# Recognising an aromatic surface on a bacterial ATPase

A surface that mixes aromatic rings with polar side chains poses a problem of shape and solvation. A binder must fit closely enough to displace water from the rings, while leaving each polar group a partner or access to solvent. Such a site occurs on this target, an ATPase from Pedobacter yulinensis, whose sequence here may represent a single domain.

Target sequence: MECFALLPPVHPVVCRATGQKTNRYHICGKSFKLAVNTSYLSSMTPSKLALSLQMPVAADPARLWTVLTTAAYIKQWLGVTIASTWQPGAPMSFNFHFNGKDFEDKGVLLTLQTEKLFSYTYWSSFSGLEDAPENYSFVSFSLKPAGRATMLSLEHSNIATEQMYQHSLANWKETLEEIKRLAENA

Starting minibinder, 68 residues: MTEEELREFLKETLEEIRRILIENGNEGGKVTKEDIEKFIENFEGRQAASLLIDALKAQLKEEEEEEQ

Modelled complex:
């Protein structure tokens, strides 16, 4: 079971978890995300942005999967050292070094369906948002065989601002090109 | 990282960019948004890099407003 079970948030059930009239943390238990039903829930949460990109990759699904889910490859296309048990629901640490300091961004592995679907949540202190479940974005890679190639689809949702969206879009275009190059090289 | 630690880190990073600009002969060490983007361009942590660029730009704007 994913730790982000698709429990609809209860519309304005009063909750005192934060000292406010919200019920987010108590109703959901450890519940996290809501990407699956954003149109239904938009009246309770701030509008959030999403992007979708697709790219054909001249490699079979097994090769592309290896590039997407192997730590050494992830270091190459994402620039981070992953720490995780790689079990759905487990924490993911995205570790990197910048300007003399070590940083750890955070997430949760959502789905790891071999050669089909790899998804996780993501938050960074550089976002300026609280480290709270509603401020995590969602990243999903889907693979579909396409003849002798594989169609790679990227979804990135729950993006807080237009500026973050524009930067994420540019970053993912470049990152997907790197994933493609890695997968197509033997 | 606390909010205070992040703010200090952003200030230190802008000062480093200023030093690099001066060492390269650029006028006065005035940092532009493009200088921030160049400084970050090849940094690890691609997801975080965009967020860091935005944070540095916000810090730069605050410093420019304080100079008025």
């Amino acid at each position: 079971m994913e730790c982000f079970a698709l429990l609809p948030p209860v519309h304005p059930v009063v909750c005192r978890a934060t000292g406010q009239k919200t019920n987010r943390y108590h109703i959901c238990g450890k519940s996290f995300k809501l990407a699956v039903n954003t149109s239904y829930l938009s009246s309770m949460t701030p509008s959030k942005l999403a992007l979708s990109l697709q790219m054909p990759v001249a490699a079979d699904p097994a090769r592309l999967w290896t590039v997407l889910t192997t730590a050494a490859y992830i270091k190459q296309w994402l620039g981070v050292t992953i720490a995780s048990t790689w079990q759905p629901g487990a924490p993911m640490s995205f570790n990197f070094h910048f300007n003399g300091k070590d940083f750890e961004d955070k997430g949760v592995l959502l789905t790891l369906q071999t050669e089909k679907l790899f998804s996780y949540t993501y938050w960074s202190s550089f976002s300026g948002l609280e480290d709270a479940p509603e401020n995590y974005s969602f990243v999903s890679f889907s693979l579909k065989p396409a003849g002798r190639a594989t169609m790679l689809s990227l979804e990135h949702s729950n993006i807080a601002t237009e500026q973050m969206y524009q930067h994420s879009l540019a970053n993912w275009k470049e990152t997907l090109e790197e994933i493609k190059r890695l997968a197509e090289n033997a | 990282m606390t909010e205070e630690e992040l703010r200090e880190f952003l200030k230190e990073t802008l000062e480093e960019i200023r030093r690099i600009l001066i060492e390269n002969g650029n006028e006065g060490g005035k940092v532009t948004k493009e200088d921030i983007e160049k400084f970050i361009e090849n940094f690890e942590g691609r997801q975080a890099a965009s967020l860091l660029i935005d944070a540095l730009k916000a810090q730069l704007k605050e410093e420019e407003e304080e100079e008025q």

All structures and binding effects described here are predicted by computation, and none is an experimental finding.

The binder's third helix lies against target residues Leu78, Phe96, Phe126 and the helix bearing His167 and Asn171. Its first two helices and the loop after the second gather around target Phe98 and Phe103. Each round makes replacements in the parent, the best design up to that point.

## The third helix and its entry loop

Round 1 puts phenylalanine in place of binder Leu51, which rests against target Phe126, Ser127 and Met164. The change is predicted to hurt binding, and leucine stays. No reliable bound arrangement emerges, so crowding by the larger, rigid ring is only a possible explanation.

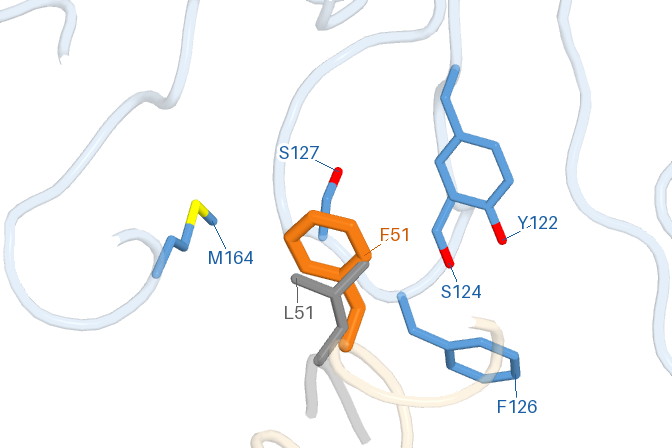
Phenylalanine in place of Leu51 near target Phe126, Ser127 and Met164, with the old side chain gray, the new one orange and target residues blue. Only one of the repeated predictions is pictured each time, with dashes for its possible hydrogen bonds; the discussion ignores those that don't recur across predictions.

Round 2 tries serine in place of Gly45, a binder loop residue that grazes target Leu78, Gly79 and Val80. The variant shows essentially no change in computed affinity and is not kept. Serine meets target Phe96, but binder Arg46 loses its packing against Leu78 and Gln47 its hydrogen bond to target Tyr120, so the effects may cancel.

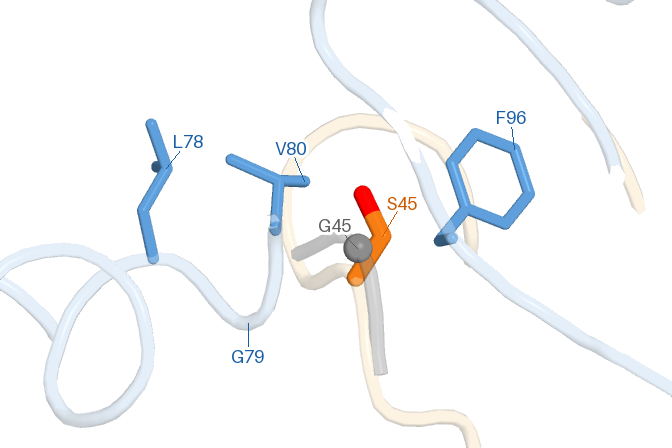
Serine in place of Gly45, with target Leu78, Gly79, Val80 and Phe96.

Round 3 sets phenylalanine in place of binder Gln47, which touches target Leu78 and Tyr122 and hydrogen-bonds to Tyr120. Predicted binding improves, and this becomes the parent. The ring lies against target Leu78, Ser168, Asn171 and Trp172. Binder Arg46 gives up a backbone hydrogen bond to Leu78 but gains a salt bridge to target Glu174 and a hydrogen bond to Thr175. A recess lined by leucine and tryptophan probably suits a nonpolar ring better than an amide, which is costly to strip of water.

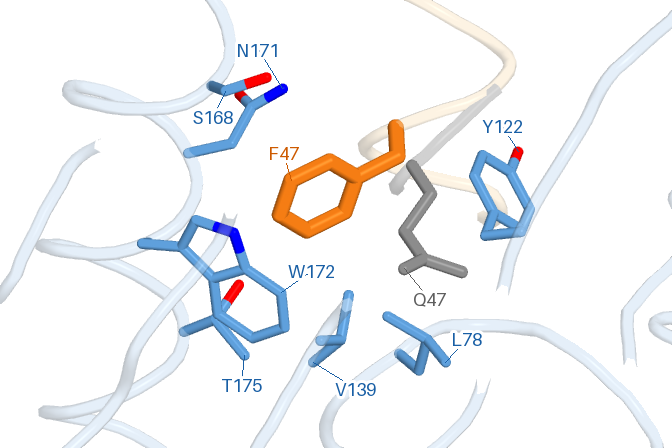
Phenylalanine in place of Gln47, among target Leu78, Tyr122, Asn171 and Trp172.

Round 4 returns to serine in place of Gly45, which now only brushes target Leu78 and Gly79. With serine included, the binder is expected to outbind its parent, and the replacement is kept. Serine itself makes little contact, while binder Arg46 settles against target Glu174 and Phe47 leaves target Ser168. These contacts hardly explain the gain. Serine may restrict the loop in a way that pays only once Phe47 is present.

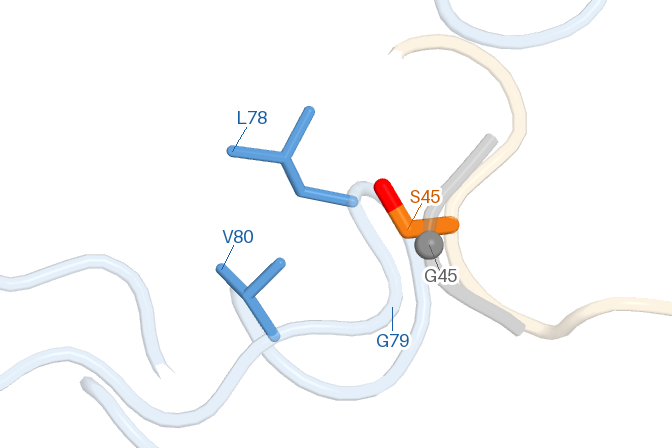
Serine in place of Gly45, beside target Leu78, Gly79 and Val80.

Round 5 introduces glutamate in place of binder Ala48, which sits against target Phe96 and Phe126. The change severely hurts modelled binding and is dropped. The variant has no dependable placement on the target. A long, charged side chain probably cannot be housed or solvated where a methyl group meets aromatic rings.

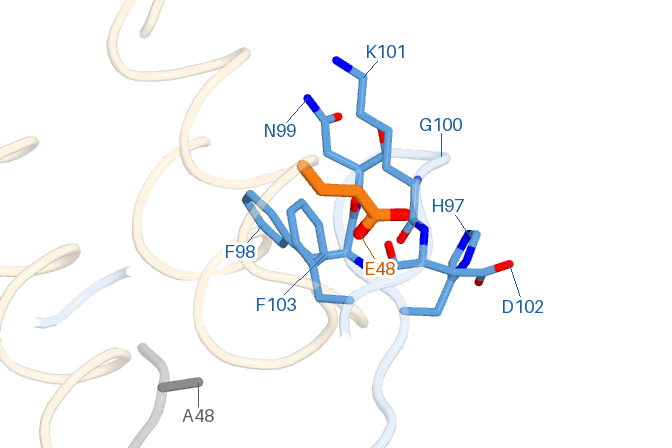
Glutamate in place of Ala48, laid onto the parent's pose, with target His97 through Phe103.

Round 6 puts tyrosine in place of each of binder Phe47, Leu52 and Asp54. On the target, Phe47 touches Leu78, Asn171 and Trp172, Leu52 touches Phe98 and Phe126, and Asp54 hydrogen-bonds to Gln163 and His167. The variant shows a large loss in predicted affinity, and the parent stands. Its bound structure is uncertain. Added bulk may be responsible, but no single replacement can be blamed.

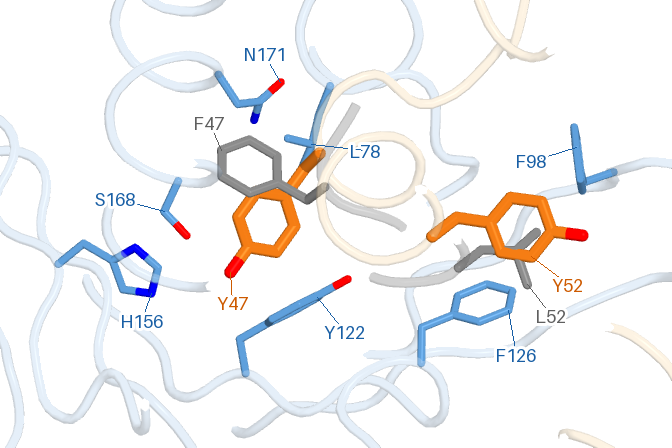
Tyrosines in place of Phe47 and Leu52, with target Leu78, Phe98, Phe126 and Asn171.

Round 7 isolates tyrosine in place of Leu52, the neighbour of target Phe98 and Phe126. Computed binding deteriorates sharply, so leucine remains. Tyrosine reaches the same rings, while binder Phe9 loses touch with Phe98. That difference scarcely accounts for so large an effect, though the bulky phenol may fit less well than leucine.

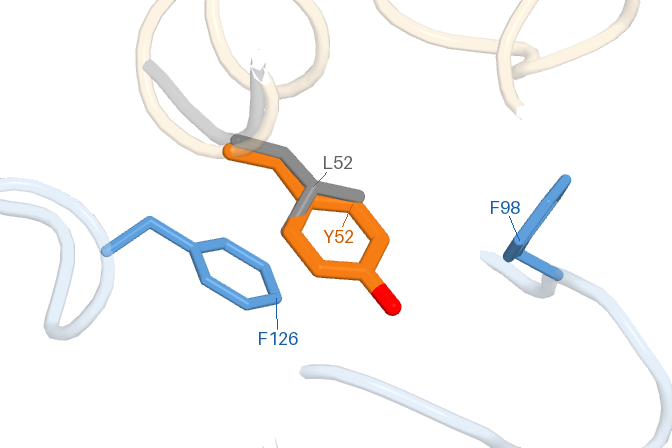
Tyrosine in place of Leu52, beside target Phe98 and Phe126.

Round 8 tries tyrosine in place of binder Arg46, which forms a salt bridge with target Glu174 and hydrogen bonds with Thr175 and, through backbone, Asn171. With this tyrosine, the binder is expected to fall far short of the parent, which is retained. The ring only skims target Leu78 and Gly79, and the whole binder shifts, drawing its Leu51 away from target Ser127 and Met164. Arginine's polar links probably help hold the helix in register.

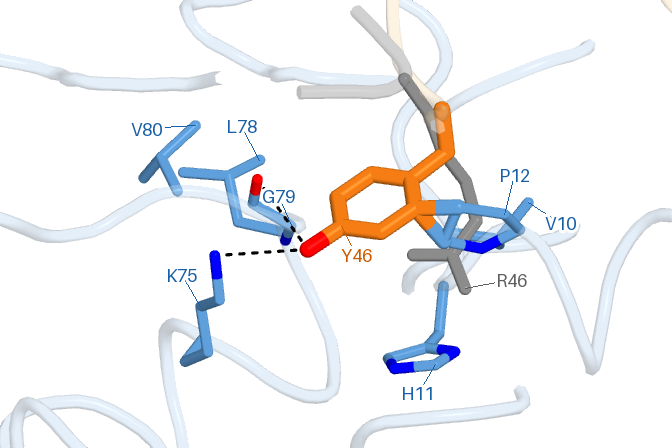
Tyrosine in place of Arg46, with target Lys75, Leu78, Gly79 and Val80.

## Around the target strand bearing Phe96 and Phe98

Round 9 sets proline in place of binder Glu44, which forms a salt bridge with target Lys75. The change is predicted to help binding and is carried forward. Proline lies against target Phe96 and Phe98, and binder Phe43 reaches Phe126, although binder Phe9 and Leu52 part from Phe98. Nonpolar contact and a stiffer loop may be worth more than an ion pair competing with water.

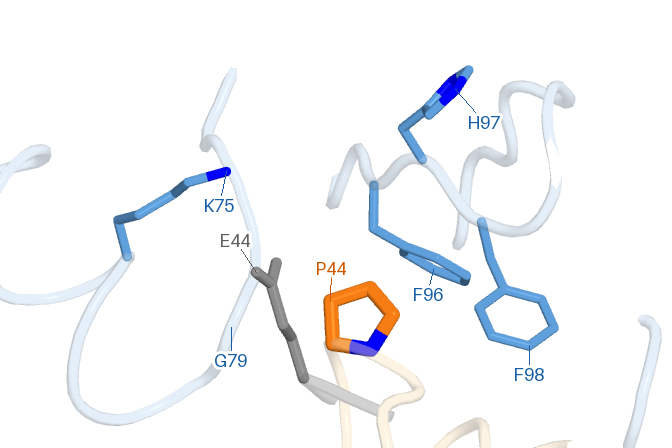
Proline in place of Glu44, with target Lys75, Phe96 and Phe98.

Round 10 combines arginine in place of Glu3, aspartate in place of Asn42 and isoleucine in place of Phe43. In the parent, Glu3 has no lasting contact, Asn42 grazes target Phe98, and Phe43 meets target Phe96, Phe98 and Phe126. Modelled binding improves, and all three enter the parent.

Arg3 forms a salt bridge with target Glu130 and a hydrogen bond to the backbone of Gly128. Ile43 still covers Phe96 and Phe98, Asp42 has no steady partner, and binder Pro44 trades Phe98 for target Gly79. The new polar links are a plausible source of the gain, but their share cannot be separated from the rest.

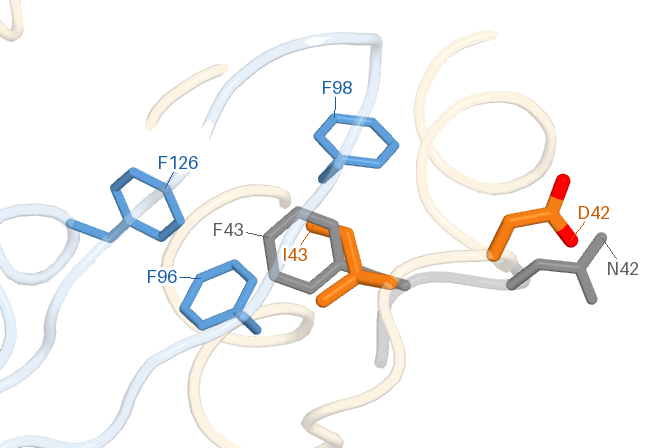
Isoleucine in place of Phe43 and aspartate in place of Asn42, with target Phe96, Phe98 and Phe126.

## The side chains surrounding target Phe126

Round 11 puts valine in place of binder Leu52, which now rests on target Phe126 alone. Carrying valine, the binder is expected to underperform the parent, so leucine stays. Valine touches both Phe98 and Phe126, but binder Arg3 loses its bond to target Gly128, Ile43 leaves Phe96, and Pro44 leaves Gly79. The shorter side chain, also less suited to a helix, may unsettle the wider fit.

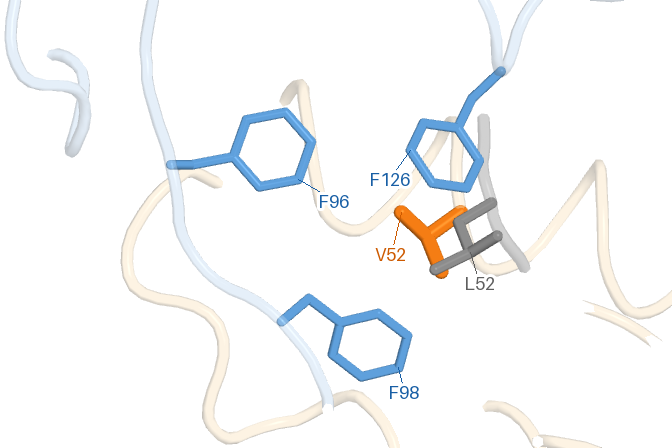
Valine in place of Leu52, with target Phe96, Phe98 and Phe126.

Round 12 brings lysine in place of Arg46, methionine in place of Leu51 and tyrosine in place of Leu52. Arg46 engages target Asn171, Glu174 and Thr175, both leucines touch Phe126, and Leu51 also reaches Ser127 and Met164. The variant loses computed affinity and is set aside. Lysine stays beside Asn171 and Glu174 without the salt bridge or the bond to Thr175, methionine misses Met164, and tyrosine meets Phe98 and Phe126. Binder Ala48 also leaves Phe126. Any of these differences could contribute.

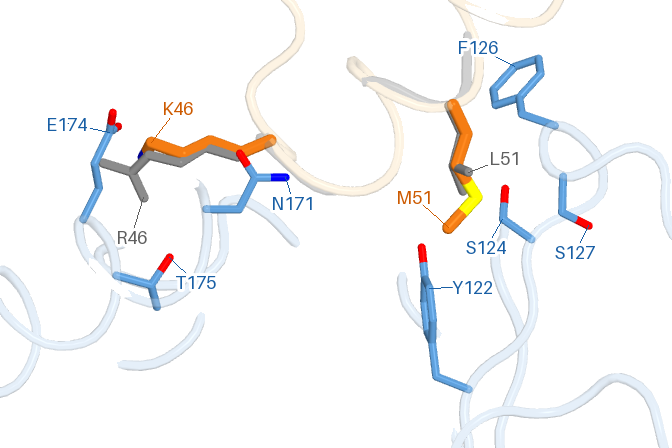
Lysine in place of Arg46 and methionine in place of Leu51, with target Phe126, Ser127, Glu174 and Thr175.

Round 13 tests valine in place of Leu51, which spans target Phe126, Ser127 and Met164. The change greatly hurts predicted binding and is discarded. Valine keeps Phe126 and Ser127 but falls short of Met164, and binder Pro44 loses target Phe96. Taken with round 1, this suggests a space matched to leucine's length and shape.

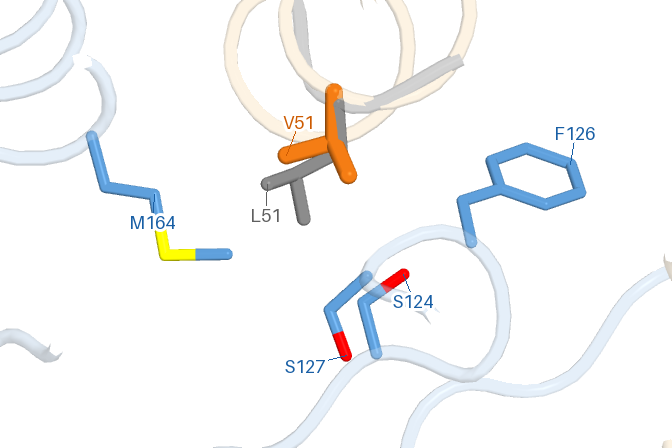
Valine in place of Leu51, near target Phe126, Ser127 and Met164.

## The first helix and the connecting loop

Round 14 tries leucine in place of binder Phe9, which lies against target Phe103 and Phe126. Modelled affinity is about unchanged, and the parent keeps phenylalanine. Leucine touches the same rings, suggesting that nonpolar bulk matters more here than aromaticity.

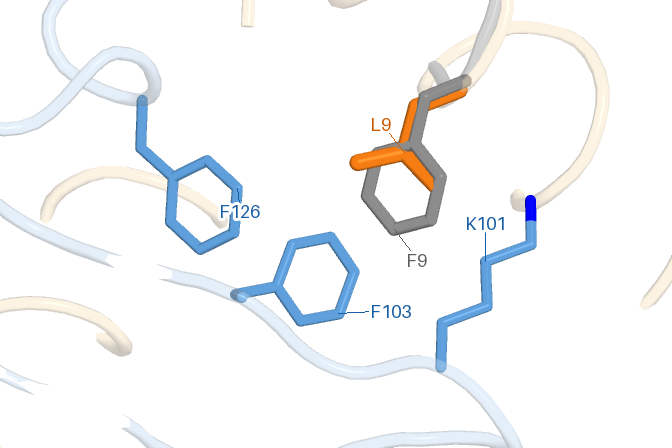
Leucine in place of Phe9, with target Lys101, Phe103 and Phe126.

Round 15 joins leucine in place of Phe9 with tyrosine in place of Ser45 and aspartate in place of Leu52. Phe9 touches target Phe103 and Phe126, Ser45 skims Leu78 through Val80, and Leu52 rests on Phe126. Predicted binding deteriorates greatly, and none is kept. No trustworthy complex is obtained. Since Leu9 alone is tolerated, suspicion falls on a charge beside Phe126, a bulky ring in the loop, or both.

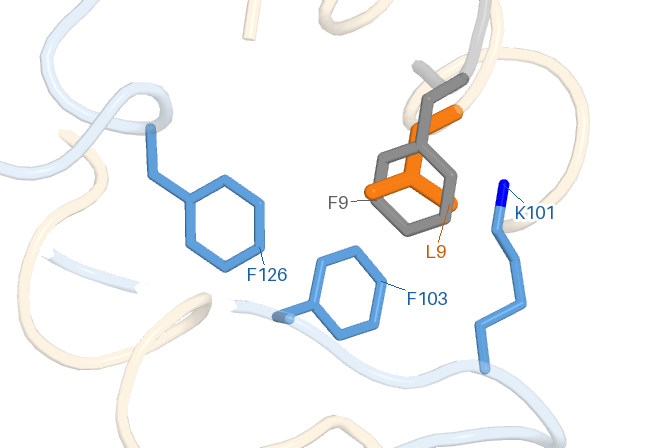
Leucine in place of Phe9, laid onto the parent's pose, with target Lys101, Phe103 and Phe126.

Round 16 puts tyrosine in place of Arg3, phenylalanine in place of Ile40 and valine in place of Pro44. On the target, Arg3 engages Gly128 and Glu130, Ile40 touches Phe98, and Pro44 meets Gly79 and Phe96. With these replacements, the binder is expected to trail the parent by a wide margin, and the parent stands. The bound geometry is too uncertain to interpret. A lost ion pair, crowding at Phe98 and a looser loop are all possible causes.

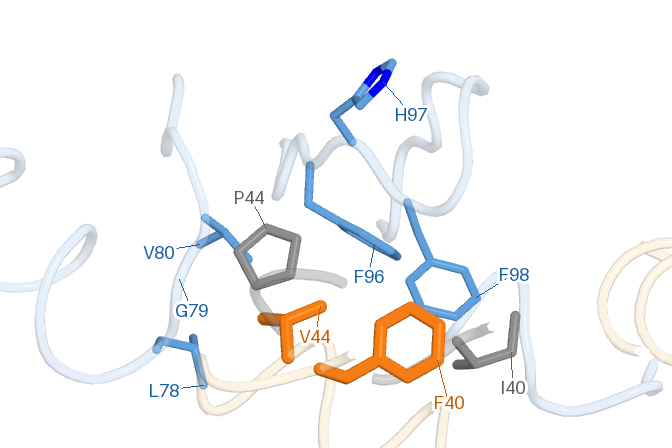
Valine in place of Pro44 and phenylalanine in place of Ile40, with target Gly79, Phe96 and Phe98.

## The interface as a whole

The best design is the parent established in round 10, predicted to bind far better than the start. Its new residues are Arg3, Asp42, Ile43, Pro44, Ser45 and Phe47.

Final sequence: MTREELREFLKETLEEIRRILIENGNEGGKVTKEDIEKFIEDIPSRFAASLLIDALKAQLKEEEEEEQ

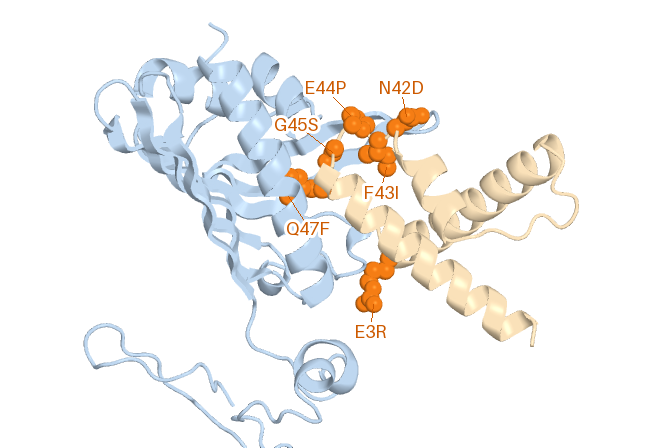
The final complex, with the target pale blue, the binder pale orange and side chains that differ from the start as orange spheres.

The predictions favor a closely fitted nonpolar face on the binder's third helix: phenylalanine at 47 against target Leu78 and Trp172, alanine at 48, and leucines at 51 and 52 around target Phe126. Binder Phe39, Ile40, Ile43 and Pro44 extend this cover over target Phe96 and Phe98. Position 9 accepts phenylalanine or leucine, and serine at 45 is favored once Phe47 is present.

Around this core, the favored design has polar partners: Arg46 for target Glu174 and Thr175, Ser50 for Asn171, Asp54 for Gln163 and His167, and Arg3 for Glu130. Of these, only Arg46 is tested on its own. The predictions argue against glutamate at 48, tyrosine at 46, and either valine or the aromatic rings tried at 51 and 52. They also cast doubt on a charge at 52, although that replacement appears only alongside others.